Q: What surface of the target does this binder cover?

A: It lies across a mostly helical surface, with some adjoining loops, where leucines sit among charged and polar side chains. The target is Rap guanine nucleotide exchange factor 1 (epac-1) from Caenorhabditis elegans, possibly a single domain of it, and the binder is a 105-residue minibinder. Every structure and binding outcome here is computed, not measured.

Q: The target sequence is: CGYSVMAGKAEKILEYVLETRIDALGDDISELDVFVEDFILTHDAFMPDNTVCNFLKSYYFRTPYRATRDSITDSCTEEVRCKRRVVQFVYVWCSLLRVNFFLNPVTNSFVEELFCHVIDDRKRLGGMEDILTRIGSIR

The starting binder is: DPEKWELFKLWRKARQYLGQGQPDRALDVLEEALSIDPDYALVWMFMGHVYRYKGRLEKAAEHFEEAVELAPDDELYLMYLARVYEELGRKEEAEKLYRRARELN

Co-folded model of the target and the binder:
Amino acid sequence: CGYSVMAGKAEKILEYVLETRIDALGDDISELDVFVEDFILTHDAFMPDNTVCNFLKSYYFRTPYRATRDSITDSCTEEVRCKRRVVQFVYVWCSLLRVNFFLNPVTNSFVEELFCHVIDDRKRLGGMEDILTRIGSIR
Amino acid sequence: DPEKWELFKLWRKARQYLGQGQPDRALDVLEEALSIDPDYALVWMFMGHVYRYKGRLEKAAEHFEEAVELAPDDELYLMYLARVYEELGRKEEAEKLYRRARELN
Repeated sequence: CGYSVMAGKAEKILEYVLETRIDALGDDISELDVFVEDFILTHDAFMPDNTVCNFLKSYYFRTPYRATRDSITDSCTEEVRCKRRVVQFVYVWCSLLRVNFFLNPVTNSFVEELFCHVIDDRKRLGGMEDILTRIGSIR
Repeated sequence: DPEKWELFKLWRKARQYLGQGQPDRALDVLEEALSIDPDYALVWMFMGHVYRYKGRLEKAAEHFEEAVELAPDDELYLMYLARVYEELGRKEEAEKLYRRARELN
């Protein structure tokens, strides 16, 4: 079974990947999900790089709403989880596209921008060290 | 480097054809890329994916094998070859490759 171009659903597909597929990858690229692979290898046909980057940036800065006193730690954990998901996605993205990811100025400059955001967020958020390591390895 | 840029453009064109459900056109473009640089492991790896998309698992293995030969310590290429061997029922070969890939981390 193949896949198809779903231009009107592209952002929902990427959100689905971030919400349900990206956490399972961990550090072991050998567990890479075929669904994620197919999206990354073909997205250029229906979701331009800058649209992917804009969505990723939006997702990176999500902050959970309605945190309670007992769930303040959970709220910070969820904020960091969103950031981890974006950086993990970018790691997979560049891993699959190789040198061509970095020859593309849109995706290359997005990595630099994301790195700066991770550096800034480390100053106020705990649990960012693995994220910083991962984005640093991409550069 | 004009050659690297030409290869990048061909590779992007092949990705677009594949995403449009035109794998044979993607292969034509990737073969053009190999005529320019037959040692470009990324092109071999991507052709493996196109053949896998077409259900041609033996062909996919052949192309992933070339990518691994060109880049024998590349975790991702090892993983793709291992996966296609597993789909072909060659489980012992797949397991050895999965182990090699994990050891590179």

The first design is Q20K/Y53K. Binder Gln20, in helix 1, only brushes target Ala45, and binder Tyr53, in helix 3, has no settled partner. Does predicted binding improve over the start?

A: Yes, it improves, and this becomes the working design. Lys20 still just brushes Ala45, while Lys53 comes within marginal reach of target Asp38. Attraction between opposite charges is a plausible reason, but these contacts are faint, and neither change can take the credit alone.

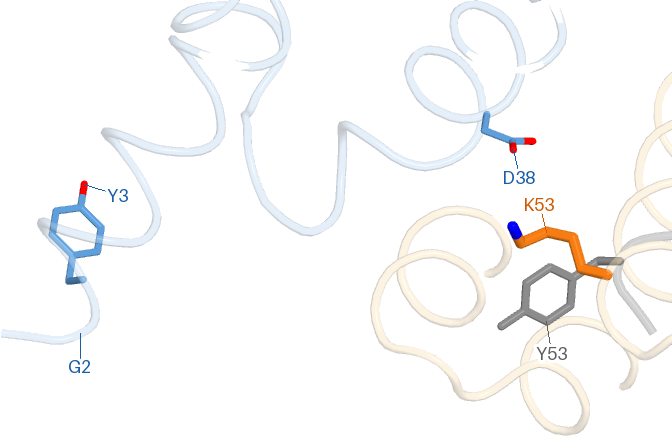
Y53K is shown with target Gly2, Tyr3 and Asp38, with the old side chain in gray, the new one in orange and target residues in blue. The close-ups each come from a single predicted structure, whose polar contacts are dashed; the text follows the consensus of the predictions, so the two can differ.

Q: How does K53Q, replacing that lysine at the edge of target Asp38, change affinity?

A: It is predicted to lower it greatly, so Lys53 stays. No reliable bound arrangement emerges. Glutamine is long and polar but neutral, which suggests that the positive charge matters. That may not be the whole explanation, since the starting binder docks with a neutral tyrosine here.

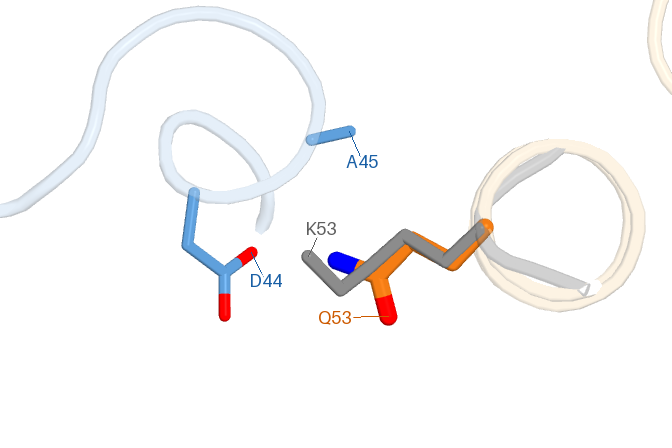
K53Q is shown near target Asp44 and Ala45, with the old binder laid onto the new pose.

Q: In binder helix 5, Tyr77 rests against target Arg98, and Met79 against target Ser30. Would Y77D/M79Q lose grip?

A: Yes, its predicted grip loosens sharply, and it is set aside. The new contacts look attractive: Asp77 forms a salt bridge with Arg98, and Gln79 hydrogen bonds to the Ser30 backbone and touches target Leu32. Elsewhere, however, binder Arg83 loses its salt bridge to target Glu37, and binder Arg15 leaves target Leu97. Those losses may outweigh the local gains.

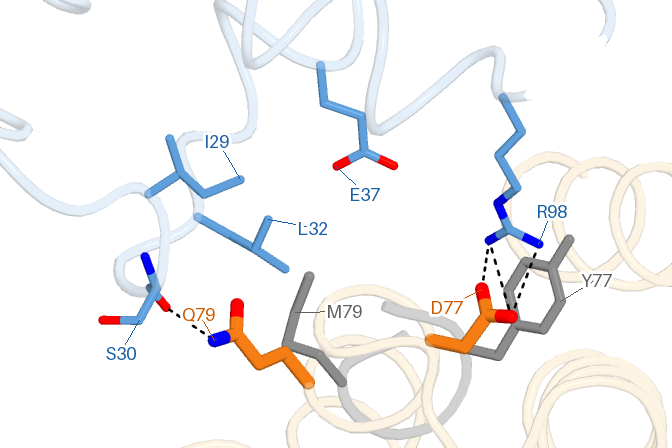
Y77D/M79Q is shown with target Ile29, Ser30, Leu32, Glu37 and Arg98.

Q: R83H replaces the helix 5 arginine that pairs with target Glu37. Does the binder become less sticky?

A: Yes, far less sticky by prediction, so Arg83 is kept. The variant cannot be placed on the target with confidence. Histidine is shorter and mostly uncharged at neutral pH, so it probably supplies neither the reach nor the charge for that salt bridge.

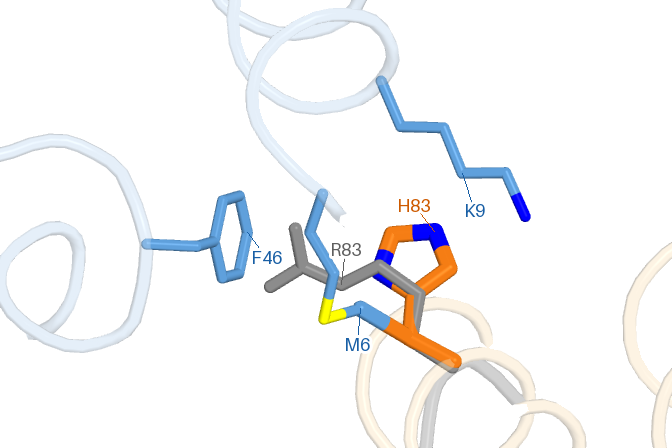
R83H is shown near target Met6, Lys9 and Phe46, with the old binder laid onto the new pose.

Q: Binder Gly19, in helix 1, grazes target Thr42 and Ala45, while Asp74, in a binder loop, forms a salt bridge with target Arg98. Would one expect G19E/D74Y to bind less well than the working design?

A: Yes, much weaker binding is expected, and neither change is kept. There is no dependable complex to inspect. Tyrosine gives up a charge pair, and glutamate adds bulk and negative charge beside an acidic stretch of the target. Either could be responsible.

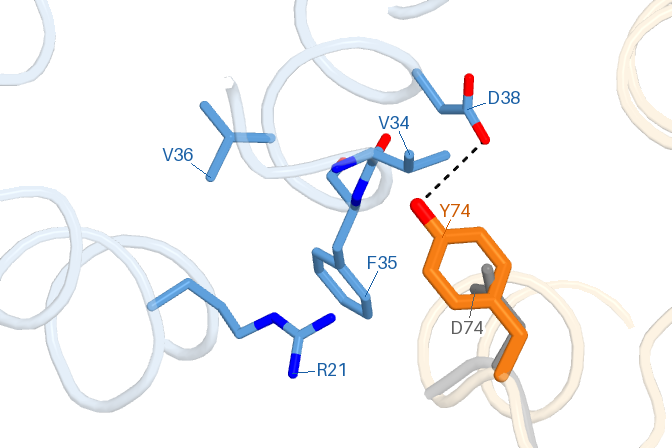
D74Y is shown near target Arg21, Val34, Phe35, Val36 and Asp38, with the old binder laid onto the new pose.

Q: Phe8, in binder helix 1, lies against target Asn100, Leu103 and Asn104. Does F8R send binding up, down or flat?

A: Down, and steeply, in the prediction, so Phe8 remains. The binder finds no convincing position. A broad, nonpolar ring likely covers Leu103 and its neighbours in a way that a flexible, charged arginine cannot.

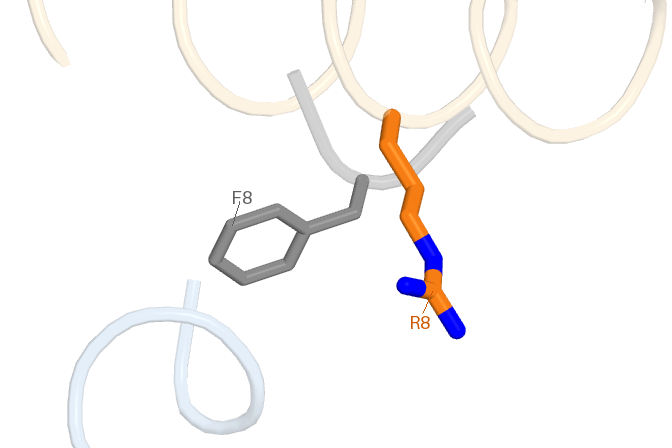
F8R is shown with the old binder laid onto the new pose and no target residue close enough to draw.

Q: Along binder helix 3, Leu42 contacts target Arg98, Met45 skims target Leu96, and His49 meets target Leu41. Does L42Y/M45W/H49N improve on the working design?

A: Yes, computed binding improves, and all three changes carry forward. Tyr42 hydrogen bonds to the backbone of target Leu96 and lies against Leu96, Leu97 and Arg98. Trp45 spans target Leu41 and Leu96, while Asn49 keeps the Leu41 contact. Binder Arg52 gains a salt bridge to target Glu37, though binder Tyr40 loses its hydrogen bond to target Asn100. The aromatic rings plausibly cover the leucine patch more fully, but the gain belongs to the three changes together.

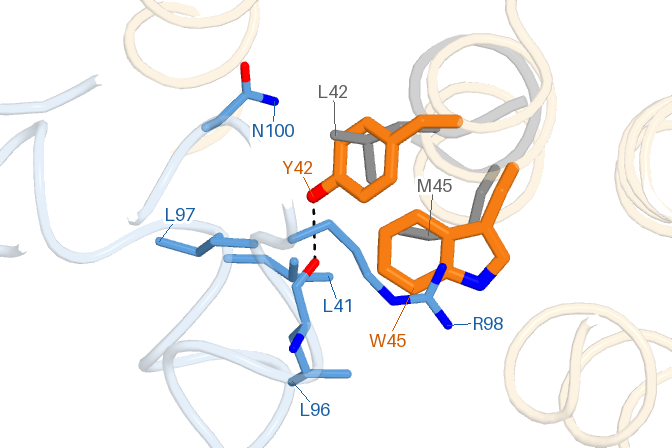
L42Y/M45W is shown with target Leu41, Leu96, Leu97, Arg98 and Asn100.

Q: Binder Arg15, in helix 1, now hydrogen bonds to target His43 and the backbone of Ile40 and Leu41, and leans on target Leu41, Asp44 and Leu97. What does R15L do to affinity?

A: It probably lowers it, according to the prediction, and Arg15 stays. Leu15 retains only the contact with Leu41. Binder Trp45 and Phe46 both lose hold of that leucine, and binder Leu18 leaves target Thr42. A leucine side chain cannot make arginine's hydrogen bonds, which may also help seat the surrounding nonpolar residues.

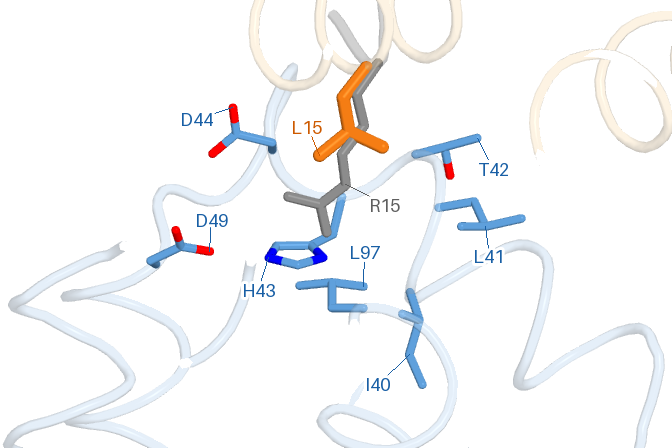
R15L is shown with target Ile40, Leu41, Thr42, His43, Asp44 and Leu97.

Q: In the current working design, binder Lys53 forms a salt bridge with target Asp38. If K53V were made, would its grip loosen?

A: Yes, its modelled grip loosens greatly, and the change is dropped. No trustworthy docking emerges. Valine is short, uncharged and less comfortable in a helix. Together with the glutamine result, this points to a preference for a long, positive side chain facing Asp38.

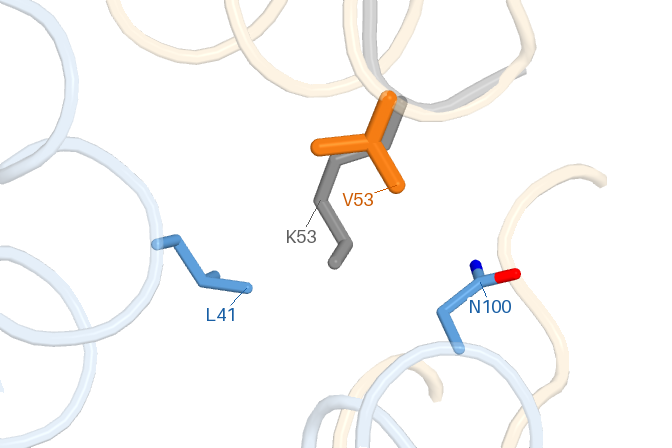
K53V is shown near target Leu41 and Asn100, with the old binder laid onto the new pose.

Q: F8H/R15Y/W45F alters the ring on target Asn100, Leu103 and Asn104, the arginine bonded to target Ile40, Leu41 and His43, and the tryptophan across target Leu41 and Leu96. Is this binder less sticky?

A: Yes, it is predicted to be less sticky, so the working design stands. His8 hydrogen bonds to Asn100 but lets go of Asn104. Tyr15 keeps the bonds to His43 and the Ile40 backbone but not the one to Leu41, and Phe45 hardly reaches Leu96. Binder Gln16 also loses its bonds to target Asp44. Several modest losses may add up, though their shares cannot be separated.

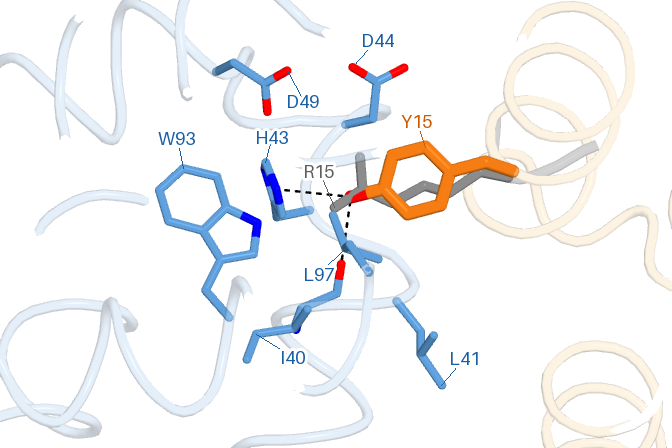
R15Y is shown with target Ile40, Leu41, His43, Asp44, Trp93 and Leu97.

Q: Binder Gln16, in helix 1, hydrogen bonds to both the backbone and side chain of target Asp44, and binder Asn49 touches target Leu41. Should one anticipate weaker binding from Q16H/N49R?

A: Yes, far weaker binding is predicted, and the pair is not adopted. His16 keeps a bond to Asp44 and touches target Ala45, but lacks the backbone bond. Arg49 gains a salt bridge to target Glu37. Meanwhile, binder Arg15 slips off target Asp44 and Leu97, and binder Tyr42 loses its packing against target Leu96. As with Y77D/M79Q, a new salt bridge seems unable to make up for disturbed contacts elsewhere.

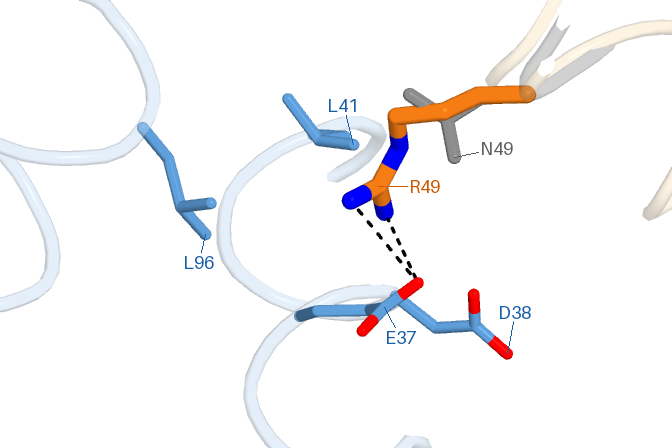
N49R is shown with target Glu37, Asp38, Leu41 and Leu96.

Q: Binder Lys4, in helix 1, scarcely reaches target Leu103. In helix 5, Met79 rests on target Ser30, and Tyr80 hydrogen bonds to target Glu37 while touching it and Leu96. Is binding up, down or flat with K4L/M79K/Y80F?

A: Slightly up, as computed, and this becomes the working design. Leu4 settles against target Val99 and Leu103. Lys79 hydrogen bonds to the backbone and side chain of Ser30 and touches target Leu32. Phe80 gives up the hydrogen bond but contacts Leu32, Glu37 and Leu96. Added nonpolar contact may narrowly outweigh the polar losses, which include binder Arg52's salt bridge to Glu37.

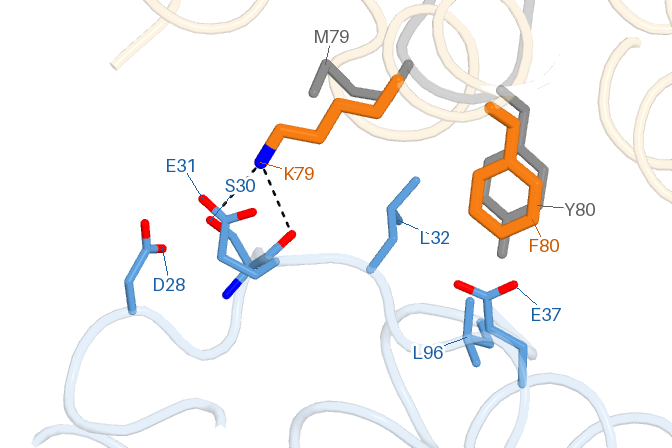
M79K/Y80F is shown with target Ser30, Leu32, Glu37 and Leu96.

Q: Binder Phe8 still covers target Asn100, Leu103 and Asn104, and Gly19 sits at the fringe of target Thr42 and Ala45. How does F8V/G19N change affinity?

A: It is expected to lower it, so both changes are left out. Asn19 meets Thr42 and Ala45 and hydrogen bonds to target Asp44, but Val8 reaches only Asn100. Binder Arg15 loses its bond to target His43, and binder Gln16 its bond to the Asp44 backbone. Removing the ring could be the cost, as could crowding at position 19.

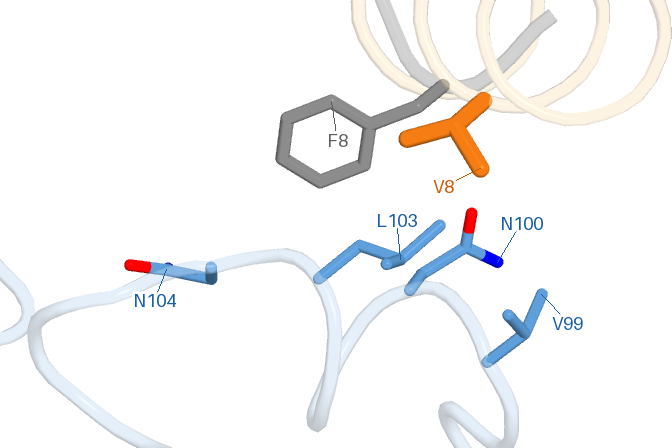
F8V is shown with target Val99, Asn100, Leu103 and Asn104.

Q: Leu18, in binder helix 1, presses against target Thr42. Would L18Q lose grip?

A: Yes, its predicted grip loosens, and Leu18 is retained. Gln18 makes only glancing contact with Thr42. Binder Tyr42 and Trp45 lose their packing against target Leu96, although binder Arg12 and Arg52 gain salt bridges. Leucine probably suits the methyl group of threonine better than a polar amide does.

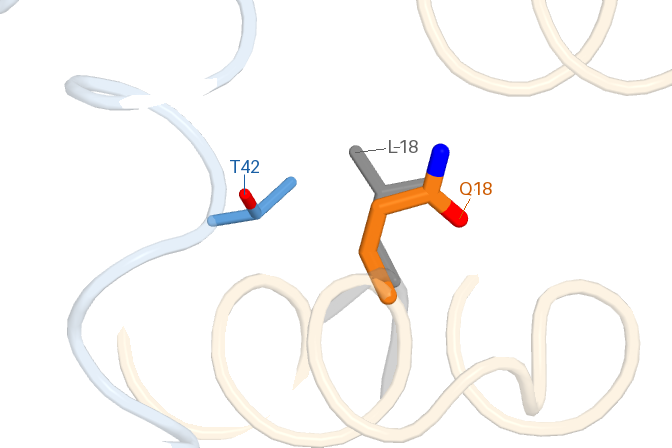
L18Q is shown with target Thr42.

Q: Which design comes out best overall?

A: The one carrying K4L/Q20K/L42Y/M45W/H49N/Y53K/M79K/Y80F. It is predicted to bind far better than the start, with a confidently modelled interface. Its sequence is: DPELWELFKLWRKARQYLGKGQPDRALDVLEEALSIDPDYAYVWWFMGNVYRKKGRLEKAAEHFEEAVELAPDDELYLKFLARVYEELGRKEEAEKLYRRARELN

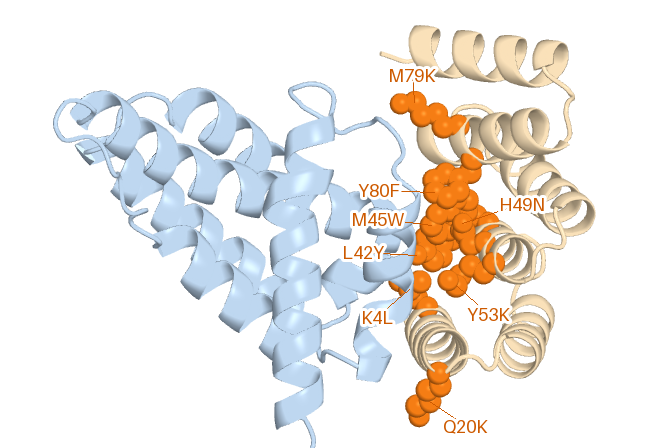
The whole final complex is shown with the target in pale blue, the binder in pale orange and the side chains that differ from the start as orange spheres.

Q: What does this target want from a binder?

A: The predictions favor broad nonpolar cover supported by well-placed polar contacts. Single changes argue for keeping binder Phe8 against target Leu103, Leu18 against target Thr42, and Arg15 bonded to the target backbone at Ile40 and Leu41. They also favor long, positive side chains, binder Lys53 and Arg83, opposite target Asp38 and Glu37.

Grouped changes give less direct support for large aromatics at binder positions 42 and 45 over target Leu41, Leu96 and Leu97, and for keeping binder Gln16 on target Asp44 and binder Asp74 on target Arg98. Binder Leu4, Lys79 and Phe80 together add a little.

The predictions discourage shortening or neutralizing the positive residues at binder positions 15, 53 and 83, putting polar side chains at 8 or 18, and accepting a new salt bridge at the expense of established packing and backbone hydrogen bonds.